Recognition of the N-terminal loop of YfdD by a nanobody

A loop lying beside a helix poses a mixed chemical problem for a binder. Its exposed backbone needs hydrogen-bond partners to replace water, while the nonpolar side chains scattered along it need a surface of matching shape. The UPF0223 protein YfdD, from Bacilli, offers such a site near its N terminus, and here a nanobody is edited against it. All structures and changes in binding described below are computed estimates, untested by experiment.

The target sequence is: MKENYNYPLDLSWSTTEMTEVLSFFNQVEKFYESKVEKEVFLESYNAFKKIVPSKMQEKQLGRDFELSSGYSLYHAVKEVKASGKRFVSADKA

The starting nanobody is: QLQLVESGGGLVQAGGSMRLSCAASRNIGDYIVGWHRQAPGKQRELVAKIEDGDPEYADSVKGRFTISRDNTKNTVYLQMNSLKVEDTAVYYCAASPKKRLTAYWGQGTQVTVSS

Co-folded model of the target and the binder:
Amino acid sequence: MKENYNYPLDLSWSTTEMTEVLSFFNQVEKFYESKVEKEVFLESYNAFKKIVPSKMQEKQLGRDFELSSGYSLYHAVKEVKASGKRFVSADKA
Amino acid sequence: QLQLVESGGGLVQAGGSMRLSCAASRNIGDYIVGWHRQAPGKQRELVAKIEDGDPEYADSVKGRFTISRDNTKNTVYLQMNSLKVEDTAVYYCAASPKKRLTAYWGQGTQVTVSS
């Protein structure tokens, strides 16, 4: 069940940039709540990285998103990258 | 801590109009403010934002929605005209200090457009 929580955003981003960042957060949500397709997830992550290229800012967003949602960007990216499967989800096995 | 409270949502027939309000607990004149929405099973999406009197809209609402603000009342508005069933969502007010990776969000107000 998805709860309302705050997204860490910069409203100065363009409409396109905002959409890409929200799409990546949604991919991380799906990773934890159901499953993601590896290629789609990584394409979304790469788009996010172009908007937030600083590792410091990426870590800040990740901490803030995890505080509000409980979901780790770092863990999701790490698991999807390491998986040999087409569809990946937060590991219970 | 900045608090945002949305109001004005409800049920409306397609083709109708509705005006949403967002009251801020403090002066937000230097903030970028906006409206987002989230339909069931969908990701949250930007609807409109305004920075320094310069509005920007999602393509899906251009020409139908108007964002405005009244800094003397610390209030942001979204006028929604020609409403479609696709506009059904929870609408969230958001405000961001310039040059920060931080946004304050309201609790949301439900807008339901019936055919």

Residues are numbered sequentially along each chain, without an antibody numbering scheme. In the starting model, the nanobody's framework supplies much of the interface. Its Q43 and R44 hydrogen-bond to target S23 and N4, respectively, its L46 rests on target T15 and M18, and its W105 lies against target N6, Y7 and L9. From CDR2, K49 and E56 reach the target backbone, while CDR3 runs alongside target L9 to L11. This design is the first lead.

The first edited design changes K to R at position 98 and R to S at position 100, both in CDR3. K98 has no lasting contact with the target, and R100 only grazes target L9 and D10. Computed binding goes up, and the pair is carried into the current lead. The new residues make no more contact than the old ones, but the backbone hydrogen bond with target L9 shifts from binder T102 to L101. CDR3 may be settling differently against the target loop, though neither edit can be credited alone.

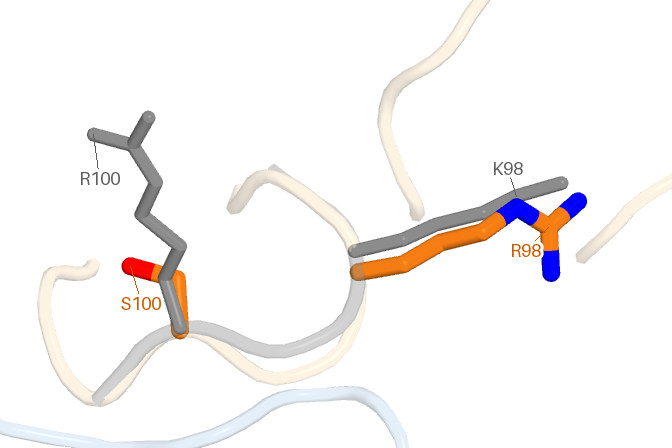
K to R at position 98 and R to S at position 100, with old side chains gray and new ones orange; target residues, blue in other close-ups, are too distant to appear. These views use one predicted model apiece and draw its polar contacts as dashes; the text follows the consensus of the predictions, so the two can differ.

The next design combines K to L at position 49, A to F at position 94 and L to S at position 101. K49 hydrogen-bonds to the backbone of target L11 and W13, and A94 lightly touches target L11. Besides its backbone bond, L101 lies against target W13, Q57, Q60 and L61. The combination is predicted to be severely damaging and is discarded. No reliable bound arrangement emerges, so the cause is uncertain, although leucine cannot replace lysine's side chain as a hydrogen-bond donor.

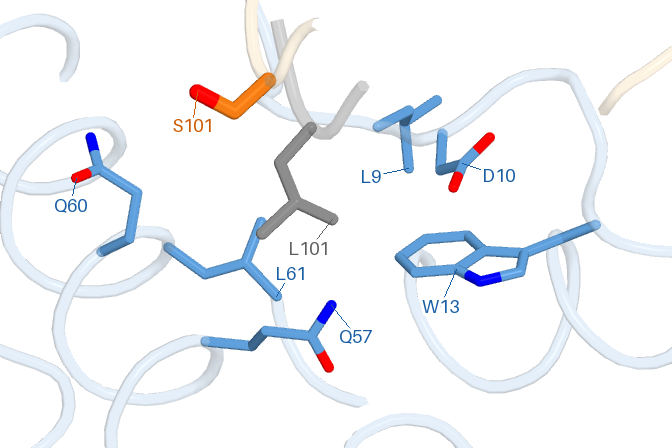
L to S at position 101, laid onto the earlier design's pose beside target L9, D10, W13, Q57, Q60 and L61.

Another design changes Y to T at position 57, A to I at position 94 and S to N at position 100. The old residues skim the target: Y57 at T15, A94 at L11, and S100 at L9 and D10. Computed binding falls sharply, and the lead stands. This complex cannot be modeled with confidence either. Both designs that enlarge A94 fare badly, which suggests limited room there, but each includes other edits.

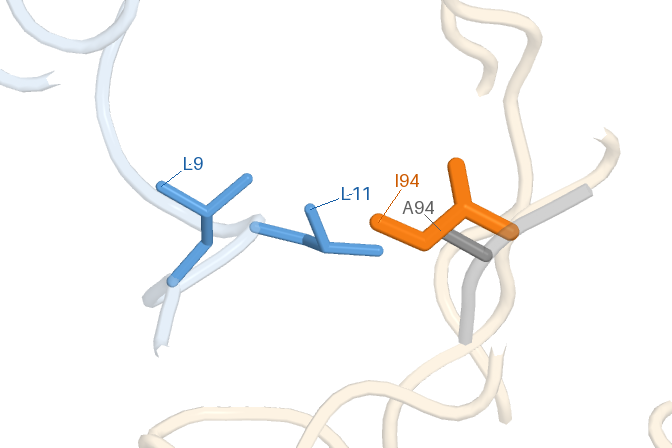
A to I at position 94, with target L9 and L11.

A single edit follows, L to N at position 101, where leucine contacts target W13, Q57, Q60 and L61. The result is expected to be a weaker binder and is not kept. Asparagine preserves the backbone bond with target L9, but of those packing partners it retains only L61. Its polar amide probably makes a poor partner for the nonpolar faces of tryptophan and leucine.

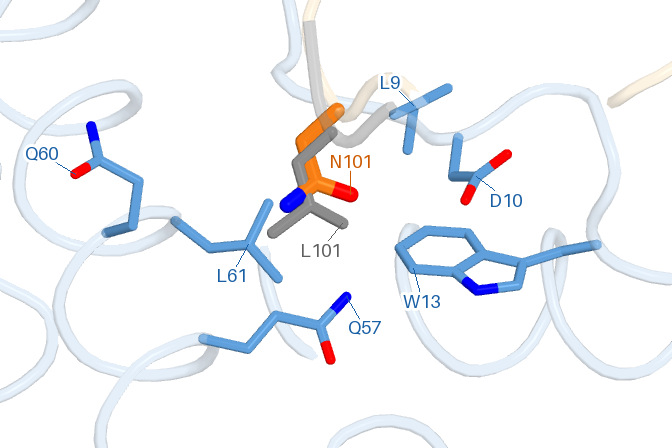
L to N at position 101, among target L9, D10, W13, Q57, Q60 and L61.

The adjacent residue changes next, T to N at position 102. This threonine has only marginal contact with target L9. Computed binding goes down, so threonine stays. Asparagine brushes target L9 and D64, and these slight contacts do not explain the loss.

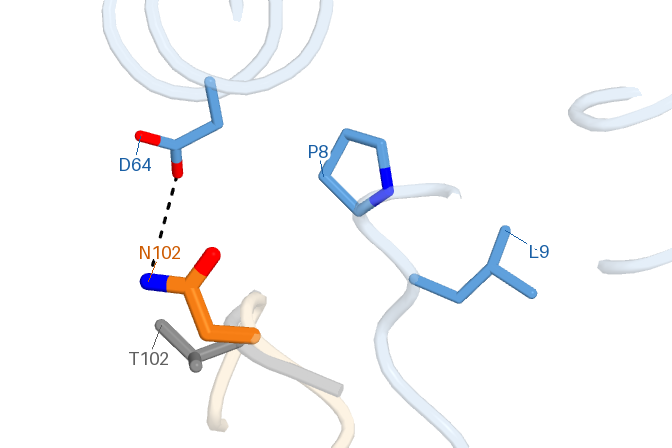
T to N at position 102, near target P8, L9 and D64.

The following design joins E to D at position 51, S to Q at position 96 and L to F at position 101. E51 grazes target S12, S96 rests on target L11, and L101 occupies the patch around target W13 and L61. A much weaker binder is predicted, and the edits are dropped. The model gives no trustworthy placement. Two larger side chains may crowd CDR3 against the target, but their effects cannot be separated from each other or from the edit at 51.

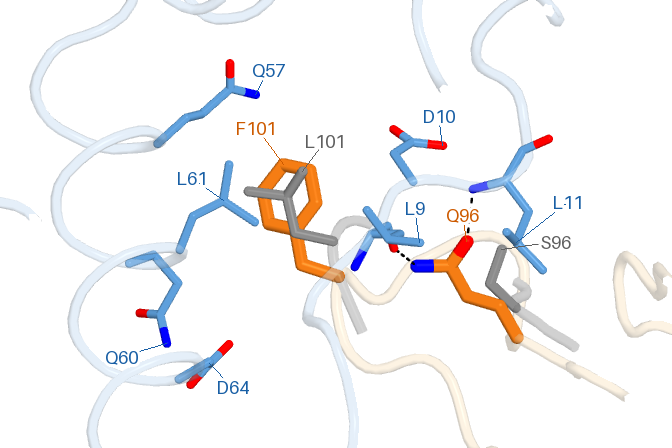
L to F at position 101 and S to Q at position 96, with target L9 to L11, Q57, Q60, L61 and D64.

Next come G to T at position 53 and S to N at position 96. G53, in CDR2, has no persistent target partner, whereas S96 contacts target L11. The pair is predicted to be damaging and is set aside. T53 stays clear of the target, while N96 keeps the packing and adds hydrogen bonds to the backbone of target L9 and L11. Added bonds need not be a net gain, since they may fail to repay the cost of stripping water from an amide and fitting it in.

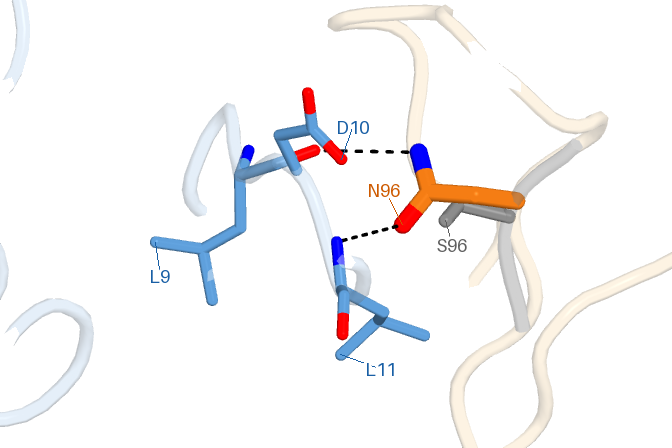
S to N at position 96, beside target L9, D10 and L11.

The edit of G to T at position 53 is then made alone, at a residue without steady target contact. It is predicted to be tolerated, with binding about the same, and the current lead keeps glycine. Threonine gains no partner. By comparison, N96 becomes the likely source of the preceding loss.

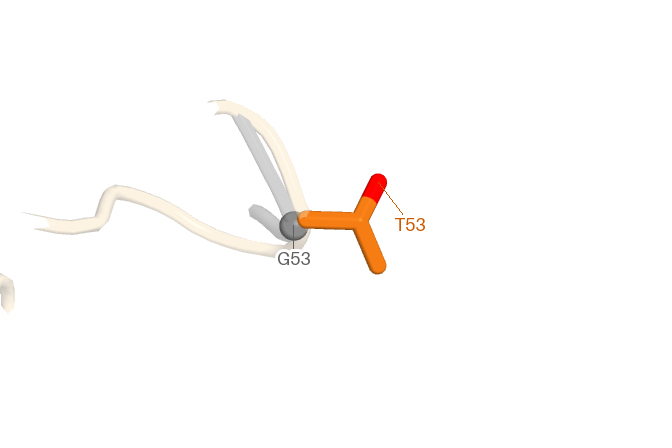
G to T at position 53, with no target residue near enough to draw.

A further design changes A to I at position 95 and L to Y at position 101. A95 just reaches target L11, and L101 meets target W13, Q57, Q60 and L61. Computed binding goes down, and neither edit is retained. I95 remains peripheral. Y101 keeps the backbone bond and trades target Q60 for D10, while binder E56 loses its bond to the backbone of target T15. Extra bulk at either position may disturb the fit.

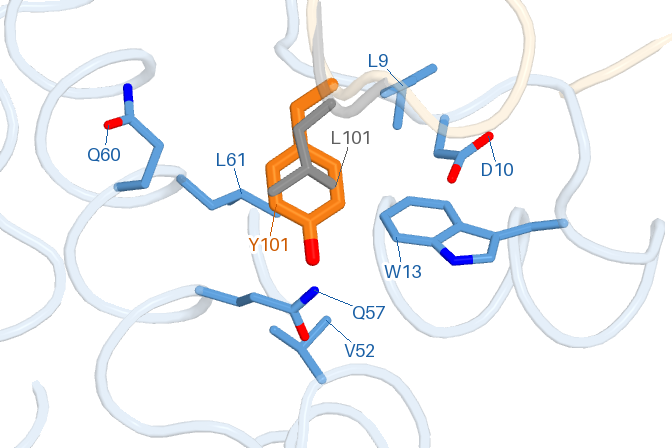
L to Y at position 101, surrounded by target L9, D10, W13, V52, Q57, Q60 and L61.

In CDR2, E to S at position 56 is paired with Y to S at position 57. E56 lies against target T15 and bonds to its backbone, while Y57 only skims that residue. Computed binding is essentially unchanged, and the lead remains as it is. Both serines make only faint contact with target T15. The glutamate's bond therefore appears to contribute little, perhaps because water readily replaces it.

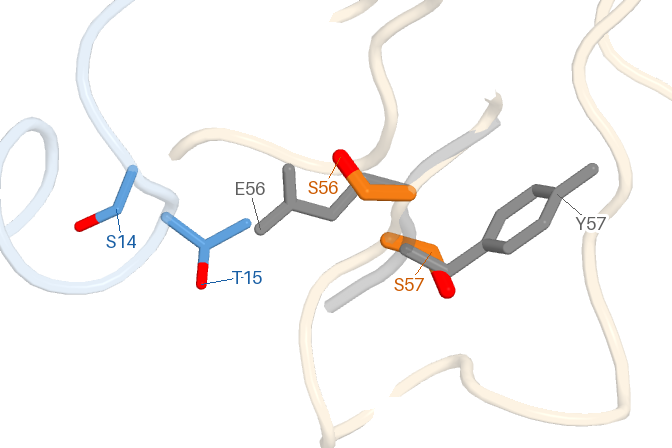
E to S at position 56 and Y to S at position 57, next to target S14 and T15.

The next design changes L to T at position 101, again replacing the side chain that contacts target W13, Q57, Q60 and L61. The edit is predicted to be advantageous and enters the current lead. T101 keeps the backbone bond with target L9 and now nestles against target P8, L9 and W13. The backbones of binder K99 and S100 gain hydrogen bonds to target S12 and D10, respectively, although binder E56 loses its bond to the backbone of target T15. A short, branched side chain plausibly lets CDR3 approach the target loop more closely. Unlike asparagine, threonine also offers a methyl group for nonpolar contact.

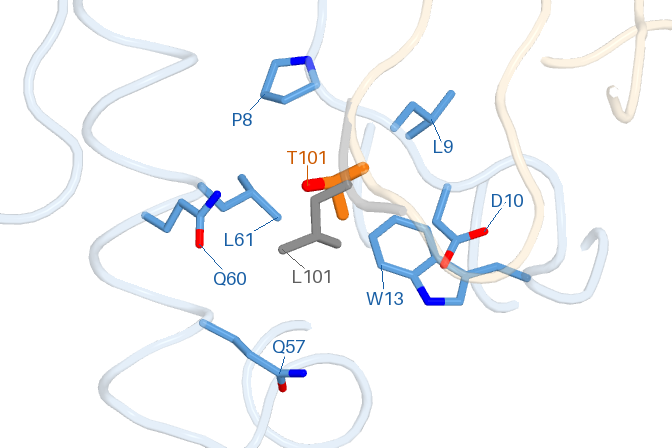
L to T at position 101, with target P8, L9, D10, W13, Q57, Q60 and L61.

Three edits are made on this background: D to N at position 30, P to L at position 97 and K to G at position 99. D30, in CDR1, has no stable target contact, P97 grazes target D10, and the K99 backbone bonds to target S12. Computed binding goes up, and all three pass into the current lead. N30 and L97 add no contacts, but the G99 backbone bonds to target D10. Binder R98 now rests on target S12 and T101 reaches target L61, while binder K49 loses packing against target M18. Removing proline and introducing glycine may free CDR3 to fit around the target's aspartate, though the individual contributions are unknown.

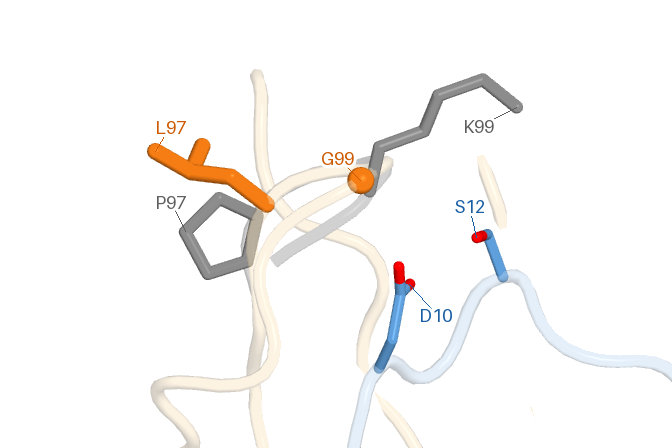
K to G at position 99 and P to L at position 97, near target D10 and S12.

Another design changes G to Y at position 99 and T to K at position 101. G99 bonds through its backbone to target D10, and T101 bonds to target L9 while touching W13 and L61. Computed binding drops steeply, leaving the lead in place. The new residues preserve these contacts, but hydrogen bonds disappear between binder S100 and target D10 and between binder Q43 and target S23. The larger side chains may displace CDR3 enough to affect even the framework.

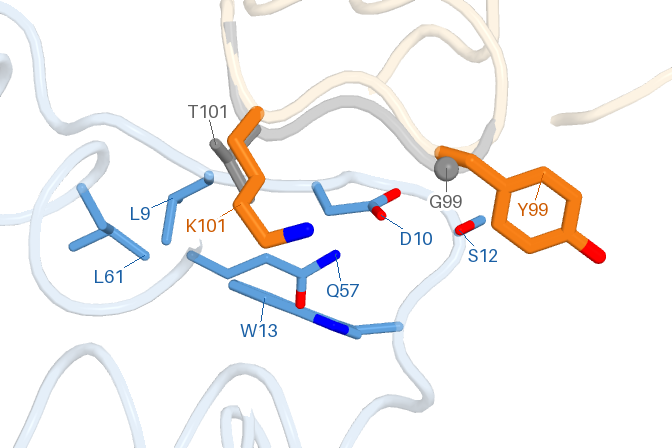
T to K at position 101 and G to Y at position 99, with target L9, D10, S12, W13, Q57 and L61.

G to H at position 99 is next combined with A to F at position 103. G99 supplies a backbone bond to target D10, and A103 sits in light contact with target Y7 and L9. This design is expected to be a far weaker binder and is not adopted. Its position on the target is too uncertain to assign contacts. Crowding by either ring, or loss of glycine's flexibility, could be responsible.

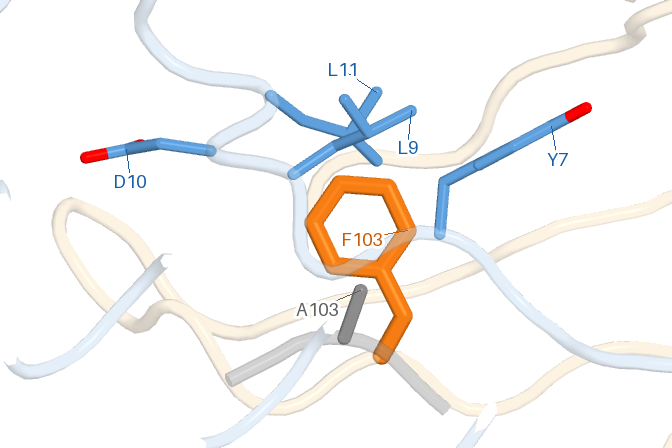
A to F at position 103, beside target Y7, L9, D10 and L11.

The following design has G to T at position 99 and T to F at position 101. The old residues bond to target D10 and L9, respectively, with T101 also against target W13 and L61. The edits are predicted to be damaging and are left out. Both backbone bonds survive, and F101 spreads over target D10, W13, Q57, Q60 and L61, yet binder S100 again loses its bond to target D10. Broader packing apparently does not make up for a poorer backbone fit, which either edit could cause.

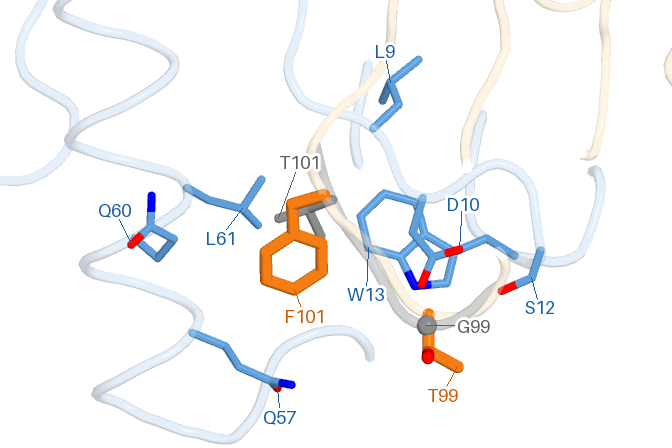
T to F at position 101 and G to T at position 99, among target L9, D10, S12, W13, Q57, Q60 and L61.

A further design combines K to L at position 49, R to Q at position 98 and T to A at position 102. K49 bonds to the backbone of target L11 and W13, R98 lies on target S12, and T102 brushes target L9. Computed binding goes down by a wide margin, and the lead is retained. No dependable complex is obtained. Both designs carrying L49 do very poorly, consistent with a need for lysine's hydrogen bonds, although neither isolates that edit.

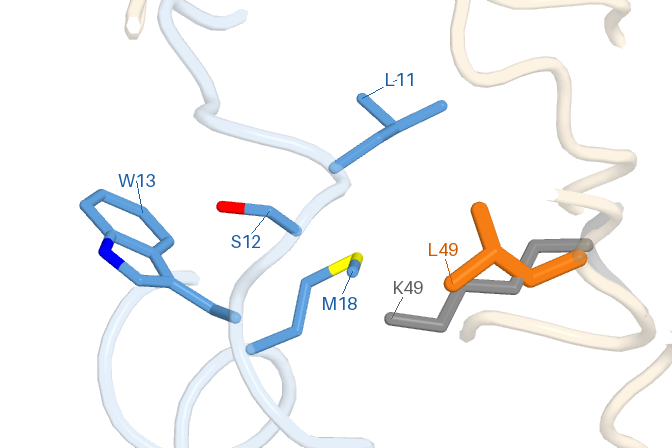
K to L at position 49, laid onto the earlier design's pose beside target L11, S12, W13 and M18.

The best design overall is thus the current lead, which differs from the start by N30, L97, R98, G99, S100 and T101. It is predicted to bind far better than the starting nanobody, and its interface is modeled with confidence.

Its sequence is: QLQLVESGGGLVQAGGSMRLSCAASRNIGNYIVGWHRQAPGKQRELVAKIEDGDPEYADSVKGRFTISRDNTKNTVYLQMNSLKVEDTAVYYCAASLRGSTTAYWGQGTQVTVSS

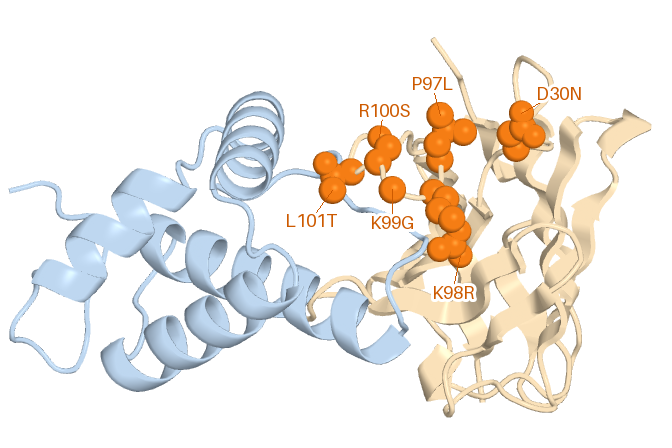
The whole final complex, with the target pale blue, the binder pale orange and side chains that differ from the start as orange spheres.

For this target, the predictions favor a CDR3 whose backbone follows the target loop, with binder residues 99 and 100 bonding to target D10 and residue 101 to target L9. Threonine is the best residue tried at 101, where it stays compact while touching target W13 and L61. Small residues accompany it, with glycine at 99 and serine at 96 and 100, and threonine is preferred to asparagine at 102. Around this segment, binder K49 donates hydrogen bonds to the target backbone. Nonpolar or aromatic I32, L46, Y92 and W105 and polar Q43 and R44 complete the binder's main contact surface, though their contributions are not probed by edits.

Binder positions 53, 56 and 57 appear permissive for the edits tried. The predictions disfavor asparagine at 101 and probably at 96. On the less direct evidence of combined edits, they also disfavor removing K49 or adding bulk at 94, 95, 99, 101 or 103. A close backbone fit is expected to serve this site better than larger side chains that touch more of it.